Engineer: The target is an isopeptide-forming domain-containing fimbrial protein from Streptococcus suis, with this sequence: GSIVKDVNGADRADLATREESFTYHITSAVPTDATAFELSDTLVDVLEFDGEKGGATVTIDGKDASADATIAVQDQRLTVTLSEAQVKANGGKEVVVSFTAKIRPGANLSAYKVDGKTEIPNTAEYVINNNPETKKKSNEVPVT

The starting design is a 63-residue minibinder: NEKERRLRLLETDLEILLGQYEKLAAEPPSSDPEERQKRARRLEKLERRMAQTAAQIEKVERQ

Structure prediction before any mutation:
């Protein structure tokens, strides 16, 4: 299986202003022969979800499947859990989680300066059958 | 190809946002002023997200 992350459809986002919201996509495939699948994303401290749960949505094969998923935020972590029925019915199909974030107003970004440039990292991960040994992390996408 | 993938993701976002906007806009306004203000703020937020998504689509199309 694979898990790929983008921001605004690209491998990085260069914000025009610090107030600009940006959208993360997590693209993966529903595992075959599984009964549980969870995708998650933990924001670093200087980011916040923009709107309730970042306005998170889930598609399977490009069709909105958000009503059949459990979408939760606790602290800085968004989790998206497909139901057992959805996992069993959709093995091998593309799943995309989309959600929106922003830089916290007034946040001090100095900890994220790399070679004079601010880069705020983000990665996503999945877990299959609630088994931590299946965990896989996405590529990292910076916001500057 | 990469451009087509980026556009597909963003266009899907926009389609879902438009559906959310239309559903909320079709609901009759509450008689409670506080609930009317909450609805107005939610519609405004959806409008901003749709505008942002549309701008990203235009940006990708120009590349």
């Amino acid at each position: 299986g694979s898990i790929v992350k983008d921001v605004n459809g690209a491998d990085r986002a260069d914000l025009a202003t610090r107030e600009e919201s940006f959208t993360y996509h997590i693209t993966s495939a529903v595992p075959t022969d599984a009964t549980a699948f969870e995708l998650s994303d933990t924001l670093v401290d200087v980011l916040e979800f923009d709107g309730e749960k970042g306005g998170a949505t889930v598609t399977i094969d490009g069709k909105d499947a958000s009503a059949d998923a459990t979408i939760a935020v606790q602290d800085q972590r968004l989790t998206v859990t497909l139901s057992e029925a959805q996992v069993k019915a959709n093995g091998g199909k593309e799943v995309v989680v989309s959600f929106t974030a922003k830089i916290r107003p007034g946040a001090n970004l100095s900890a994220y300066k790399v070679d004079g440039k601010t880069e705020i990292p983000n990665t996503a991960e999945y877990v299959i059958n609630n088994n931590p040994e299946t965990k896989k992390k996405s590529n990292e996408v910076p916001v500057t | 190809n990469e451009k087509e993938r980026r556009l597909r993701l963003l266009e899907t976002d926009l389609e879902i946002l438009l559906g959310q906007y239309e559903k909320l806009a079709a609901e009759p306004p509450s008689s409670d002023p506080e609930e009317r203000q909450k609805r107005a703020r939610r519609l405004e937020k959806l409008e901003r997200r749709m505008a942002q998504t549309a701008a990203q689509i235009e940006k990708v199309e120009r590349q």

How does it sit on the target?

Analyst: All the structures and effects here are model predictions, untested by experiment. The binder lays two helices across the target's strands and adjoining loops. On helix 1, Asp13 hydrogen-bonds to target His25 and Ser98, and Arg6 to the backbone of target Gly9. Binder Leu9 and Leu10 flank that histidine, while Ile16 rests on target Thr57 and Asp64. From helix 2, Lys45 forms a salt bridge with target Asp50, Arg49 hydrogen-bonds to target Thr100, and Gln56 lies against target Asn8.

Engineer: Trial 1 makes the substitutions R5L+R8N+Q20G in the binder's first helix. What do the old residues touch?

Analyst: Arg5 has no stable contact, while Arg8 grazes target Glu94 and Gln20 grazes target Thr57. The predicted effect is strongly negative, so the starting design stays. None of the replacements engages the target, and binder Glu2 ends up near the like-charged target Asp11. That repulsion may contribute, as may the poor helix-forming tendency of asparagine and glycine.

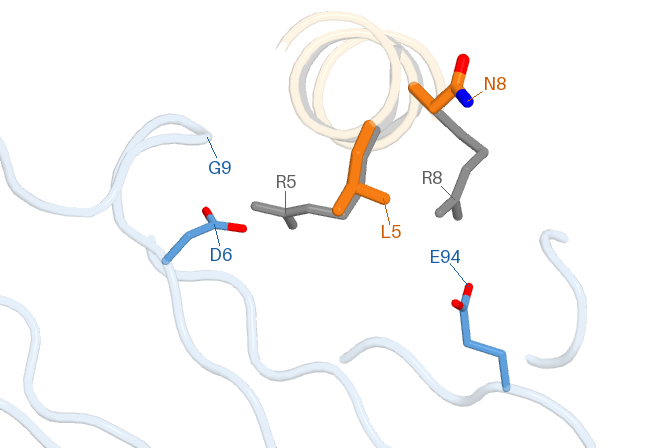
R5L and R8N near target Asp6, Gly9 and Glu94, with old side chains gray, new ones orange and target residues blue. Throughout, dashed lines are the polar contacts of just the one model drawn; only those that persist from model to model count as bonds in the text.

Engineer: Trial 2 is Q56L, at the helix 2 glutamine beside target Asn8. How does it fare?

Analyst: It is a better predicted binder and becomes the current lead. Leucine lies against the same asparagine. The glutamine made no hydrogen bond there, so a nonpolar side chain may fill the spot at a lower cost in shedding water.

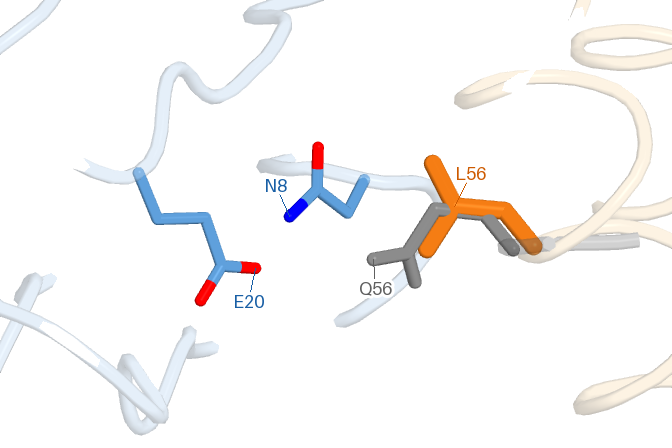
Q56L with target Asn8 and Glu20.

Engineer: What about K45F, also on helix 2?

Analyst: In the current lead, Lys45 no longer holds a consistent target contact. The predicted effect is neutral, and the substitution is not kept. The ring settles against target Asp50, Gly51 and Gly55, and binder Arg48 gains a salt bridge to that aspartate. These contacts do not explain the lack of improvement.

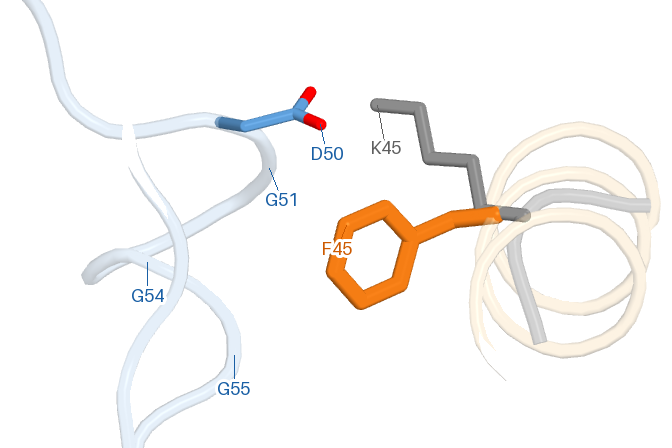
K45F with target Asp50, Gly51, Gly54 and Gly55.

Engineer: Trial 4 is I16L+K45F+R49K. Binder Ile16 touches target Thr57 and Asp64, binder Lys45 is free, and binder Arg49 bonds to target Thr100.

Analyst: This combination is computed to be favorable, and all three carry forward. Leu16 keeps the isoleucine's contacts and adds target Thr59. Phe45 covers the same loop as before, and Lys49 hydrogen-bonds to target Thr23 while resting on target Thr100. Binder Arg48 pairs with target Asp50, and binder Gln52 bonds to target Ser21. Since K45F alone was neutral, the gain probably needs at least one of its companions.

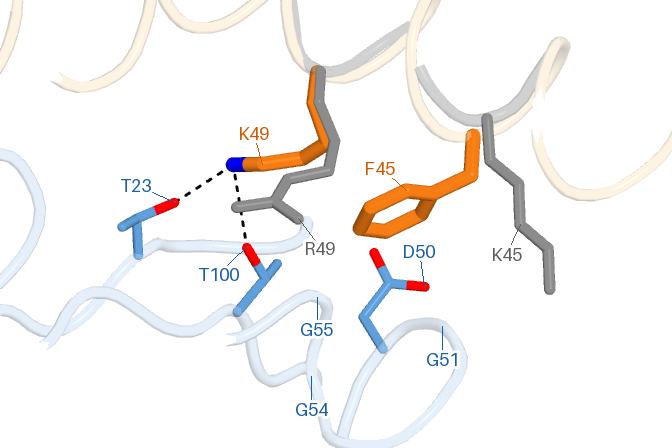
R49K and K45F with target Thr23, Asp50, Gly51, Gly55 and Thr100.

Engineer: K49Y then replaces that lysine, between target Thr23 and Thr100. What happens?

Analyst: The variant is expected to be a much weaker binder, so lysine stays. Tyrosine still touches target Thr100, but bonds to the backbone of target Asp50 and Gly54. The bond to target Thr23 disappears, as does the one from binder Gln52 to target Ser21. The bulky ring seems to trade useful polar contacts for less useful ones.

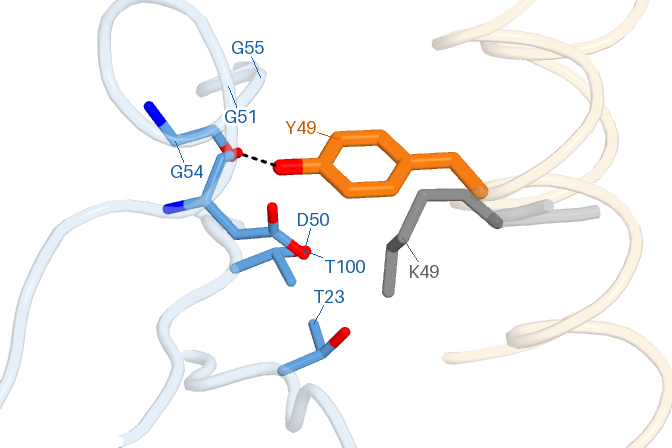
K49Y with target Thr23, Asp50, Gly54 and Thr100.

Engineer: Trial 6 is K38R, at a helix 2 lysine with no regular target partner.

Analyst: Predicted binding is essentially unchanged, and the current lead stands. Arginine only brushes target Glu52, probably too lightly to matter.

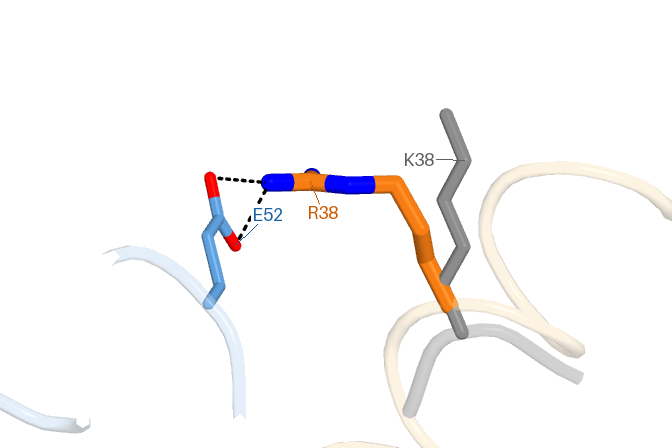
K38R with target Glu52.

Engineer: And R48K, where the binder's arginine forms the salt bridge to target Asp50?

Analyst: That is a poorer predicted binder and is dropped. Lysine keeps the charge but makes no lasting contact here. Arginine's longer reach and broad charged head probably hold the aspartate more reliably.

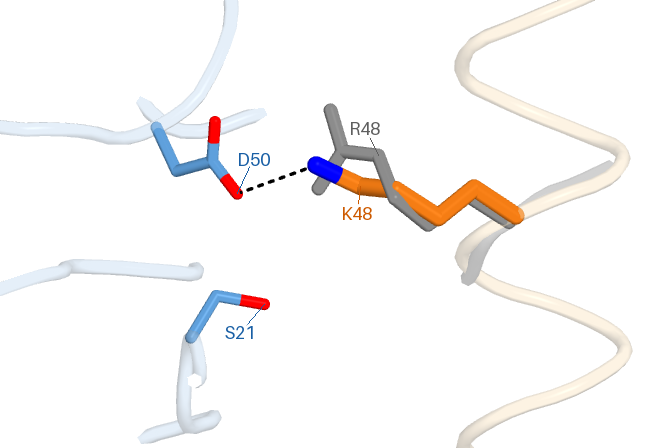
R48K with target Ser21 and Asp50.

Engineer: Trial 8 combines Q20R+A26G+K38R. Of the old residues, only Gln20 reaches the target, skimming its Thr57.

Analyst: The predicted effect is positive, making this the current lead. Arg20 lies along target Thr57 and hydrogen-bonds to the backbone of target Gly55 and Ala56. Binder Gly26, on helix 1, makes no contact. Binder Arg38 brushes target Glu52, and binder Arg42 gains a salt bridge to it. Arginine suits exposed loop carbonyls and acidic side chains, so either region could contribute, but no substitution is isolated.

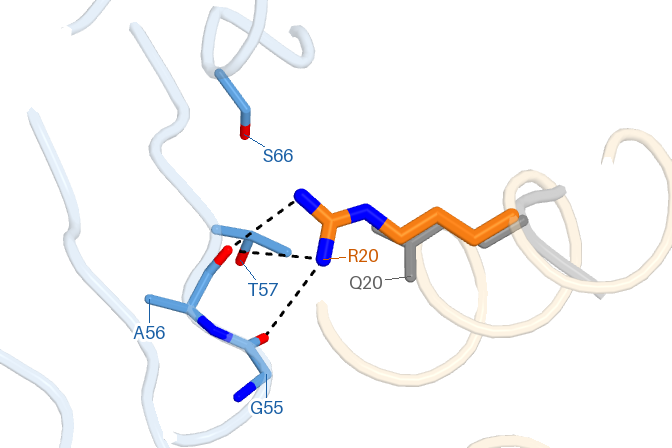
Q20R with target Gly55, Ala56, Thr57 and Ser66.

Engineer: What does Q37E do? That helix 2 glutamine has no stable target contact.

Analyst: It is computed to be neutral and is not adopted. Glutamate also stays out of the interface. Binder Phe45 picks up a contact with target Thr100, without evident benefit.

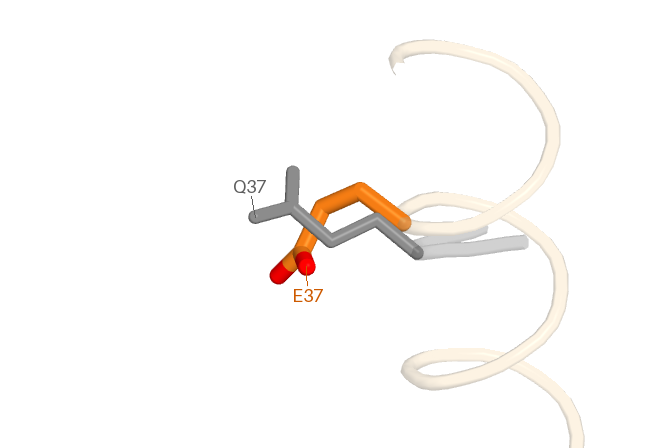
Q37E, with no target residue near enough to draw.

Engineer: Trial 10 is E15A+R42V+E44D. Binder Arg42 pairs with target Glu52, while neither of the replaced glutamates engages the target.

Analyst: The variant is expected to bind about equally well, so the current lead is unchanged. Val42 rests against target Glu52, binder Ala15 and Asp44 find no partners, and binder Phe45 again reaches target Thr100. The salt bridge from position 42 appears dispensable, unless the other changes offset its loss.

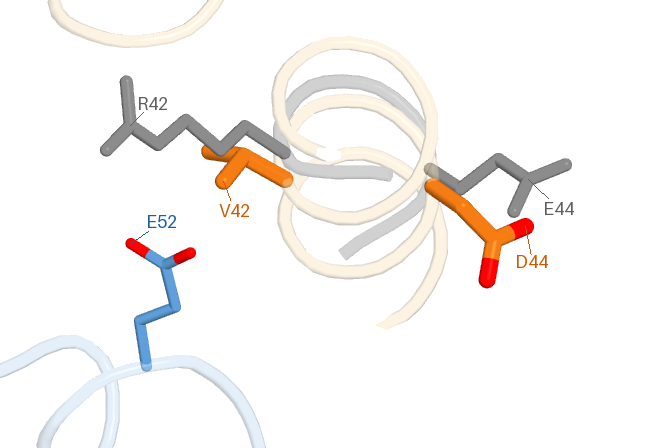
R42V and E44D with target Glu52.

Engineer: Then comes L17A+Q37E+R42V. Binder Leu17, on helix 1, and Gln37 have no persistent contacts, and Arg42 still has its salt bridge.

Analyst: This design is expected to be a stronger binder and becomes the current lead. Ala17 and Glu37 stay off the target, while binder Val42 and Arg38 both lie against target Glu52. Binder Leu9 gains contact with target Val96, and Phe45 with target Thr100. Meanwhile binder Leu16 leaves target Thr59, and binder Lys49 loses a bond to target Ser21 and its packing against target Thr100. The other two substitutions appeared in neutral trials, so L17A may help by adjusting how the helices sit, but it is not tried alone.

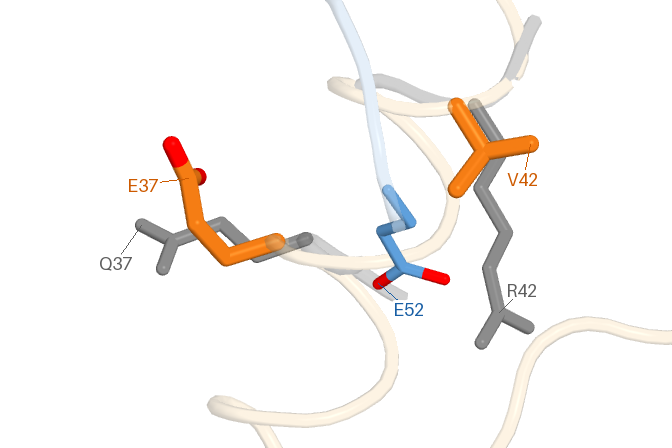
R42V and Q37E with target Glu52.

Engineer: Trial 12 is L10F, on helix 1. The leucine now only grazes target Asn8.

Analyst: The predicted effect is neutral, and leucine stays. Phenylalanine fits against target Asn8, Gly9 and His25, and binder Arg5 bonds to that glycine's backbone. However, binder Leu9 loses target Val96, so the gains and losses may cancel.

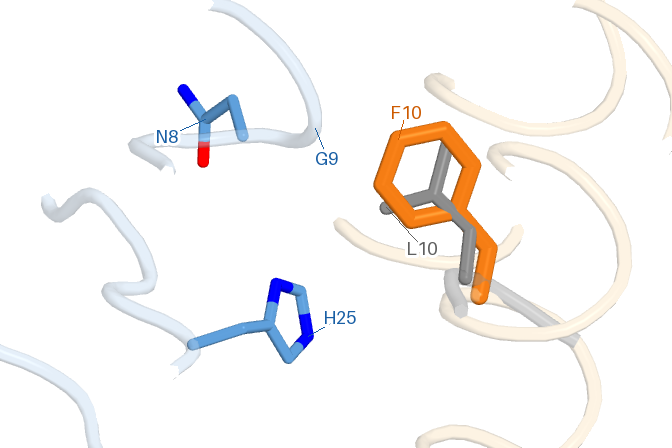
L10F with target Asn8, Gly9 and His25.

Engineer: How about E44D alone, at a helix 2 glutamate without a target partner?

Analyst: It is neither a better nor a poorer predicted binder, and is left out. Aspartate keeps the charge and likewise makes no contact.

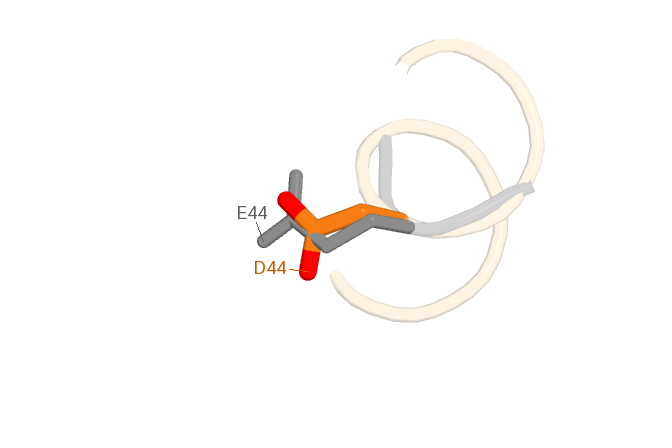
E44D, with no target residue within drawing range.

Engineer: Trial 14 is L9A+R38V+R48K. Leu9 sits on target His25 and Val96, and the arginines form salt bridges with target Glu52 and Asp50, respectively.

Analyst: The set is computed to be highly unfavorable and is discarded. Ala9 keeps only the histidine contact, and Val38 loses the glutamate. Lys48 does hold the aspartate this time, and bonds to target Ser21. Elsewhere, binder Arg6 shifts from target Asn8 toward target Asp6, Ala10 and Asp11, and binder Arg20 loses its backbone bonds. Shrinking side chains on both helices may let the binder slip, though the blame cannot be divided.

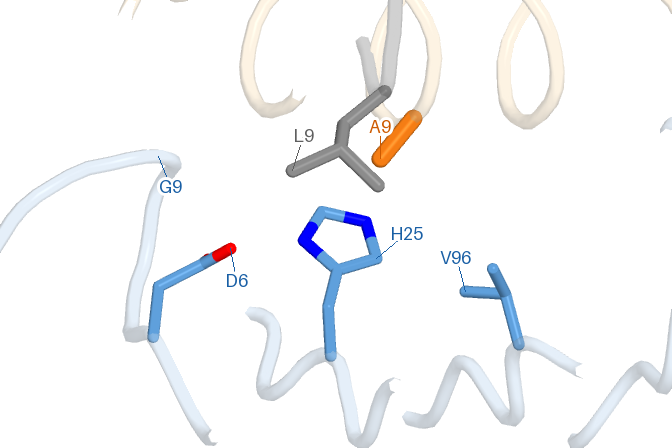
L9A with target Asp6, Gly9, His25 and Val96.

Engineer: What about D13L? The binder's aspartate hydrogen-bonds to target His25 and Ser98.

Analyst: It is a far poorer predicted binder, so aspartate stays. The variant cannot be placed reliably on the target. Leucine's side chain can make neither hydrogen bond, which suggests that this polar contact anchors helix 1 on the strands.

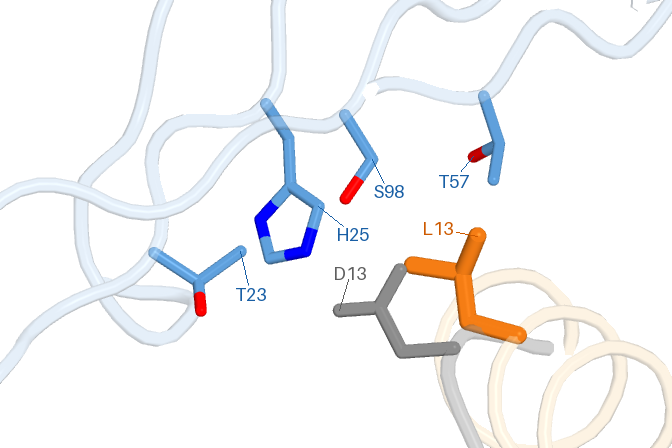
D13L with target Thr23, His25, Thr57 and Ser98.

Engineer: Trial 16 is L10E+K49L+Q52W. Leu10 skims target Asn8, Lys49 now bonds to target Thr23 and Thr100, and Gln52 bonds to the backbone of target Ser21.

Analyst: The predicted effect is sharply negative, and the current lead stands. No dependable binding arrangement emerges, so the new contacts are unknown. Leucine cannot replace the lysine's hydrogen bonds, tryptophan may crowd the loop, and glutamate may be costly to bury. Any of these could contribute.

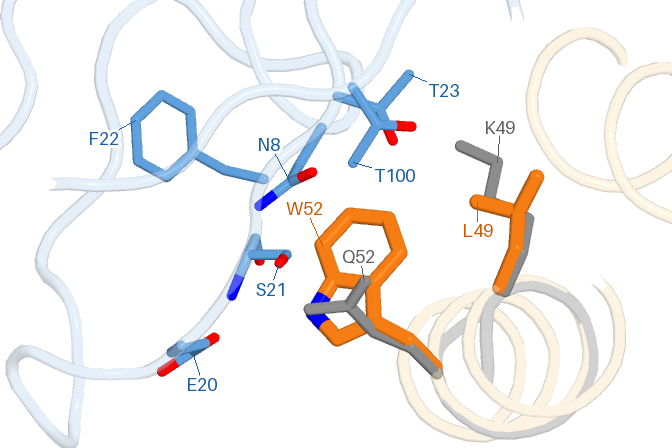
Q52W and K49L laid onto the earlier design's pose, with target Ser21, Thr23 and Thr100.

Engineer: And L16F+R38K+F45V? Leu16 touches target Thr57 and Asp64, Arg38 pairs with target Glu52, and Phe45 covers target Asp50, Gly51, Gly55 and Thr100.

Analyst: This variant is expected to be a far weaker binder and is not kept. Phe16 adds target Thr59, but Lys38 loses its partner and Val45 reaches only target Gly51. Binder Leu10 gains contact with target Asn8, while binder Leu9 and Val42 part from target Val96 and Glu52, respectively. A plausible cause is helix 2 losing its hold on the glycine-rich loop, which valine cannot cover as a flat ring does.

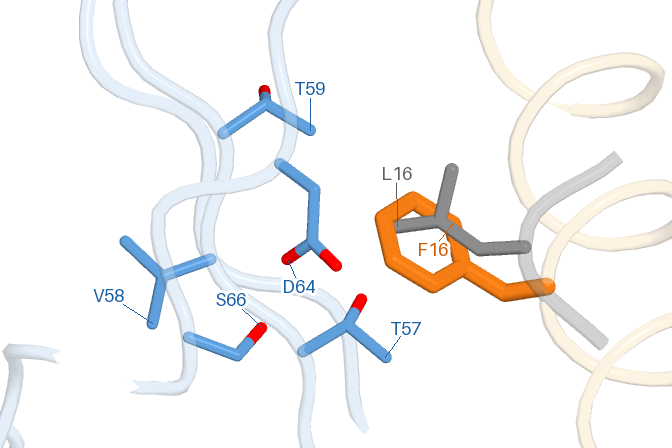
L16F with target Thr57, Thr59 and Asp64.

Engineer: Trial 18 is R6I+D13N+R48K. Arg6 bonds to the backbone of target Asn8 and touches target Gly9. Asp13 holds target His25 and Ser98, and Arg48 holds target Asp50.

Analyst: It is computed to be very unfavorable and is set aside. There is no trustworthy pose to inspect. Asparagine has aspartate's size without its charge, so that charge may matter. But R48K was unfavorable alone and R6I removes a hydrogen-bonding side chain, so the cause remains open.

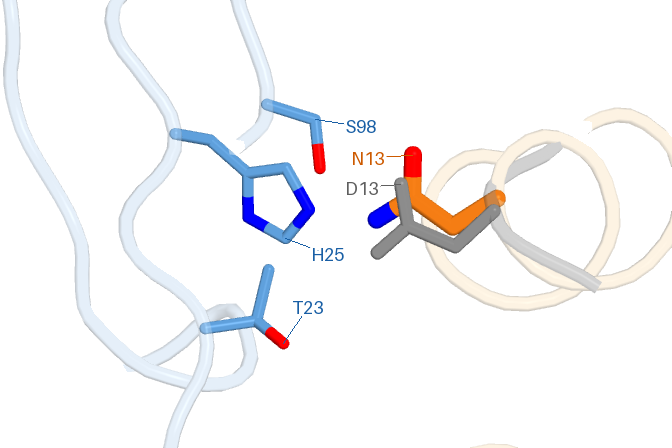
D13N laid onto the earlier design's pose, with target Thr23, His25 and Ser98.

Engineer: What happens with R20N, where the binder's arginine bonds to the backbone of target Gly55 and Ala56?

Analyst: The predicted effect is about neutral, and arginine stays. Asparagine loses those bonds and merely brushes target Thr57. They therefore seem dispensable in this design, which cautions against crediting them for the gain in trial 8.

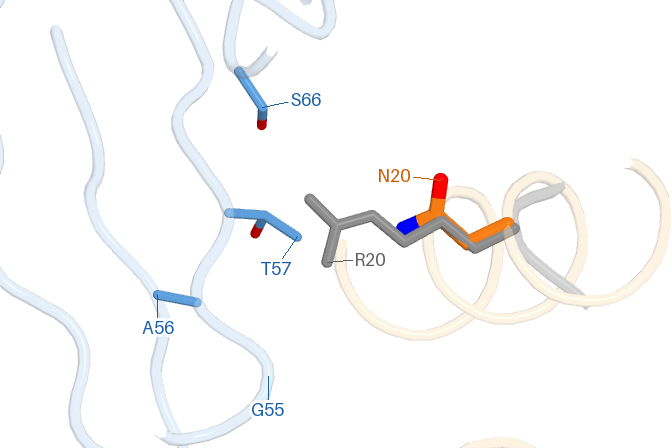
R20N with target Gly55, Ala56, Thr57 and Ser66.

Engineer: Which design comes out best overall?

Analyst: The one from trial 11, a far better predicted binder than the start, with a confidently modelled interface. It carries I16L+L17A+Q20R+A26G+Q37E+K38R+R42V+K45F+R49K+Q56L.

Its sequence is: NEKERRLRLLETDLELALGRYEKLAGEPPSSDPEERERRARVLEFLERKMAQTAALIEKVERQ

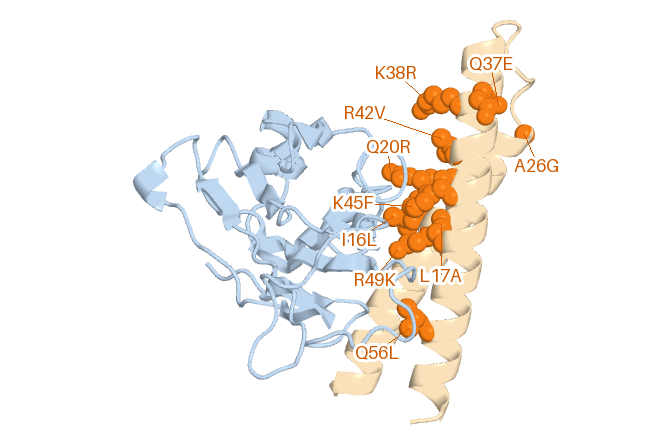
The whole final complex, with the target pale blue, the binder pale orange and side chains that differ from the start as orange spheres.

Engineer: So what does this target want from a binder?

Analyst: On helix 1, the predictions favor aspartate at position 13, bonded to target His25 and Ser98. Around it they favor nonpolar packing, with binder Leu9 on target His25 and Val96 and binder Leu16 on target Thr57 and Asp64, although neither position is varied alone.

On helix 2, they favor arginine at 48 for target Asp50, lysine at 49 for target Thr23 and Thr100, and leucine at 56 against target Asn8. A ring at 45 over the target's glycine-rich loop and arginine at 38 beside target Glu52 have support only in combinations. Binder positions 10, 20, 37 and 44 each tolerate a single substitution, and extra contacts do not by themselves improve predicted binding.

The predictions argue against leucine at 13, tyrosine at 49 and lysine at 48. With less certainty, they also disfavor removing the charge at 13, shrinking the side chains at 9, 38 and 45, and putting several poor helix formers into helix 1 at once.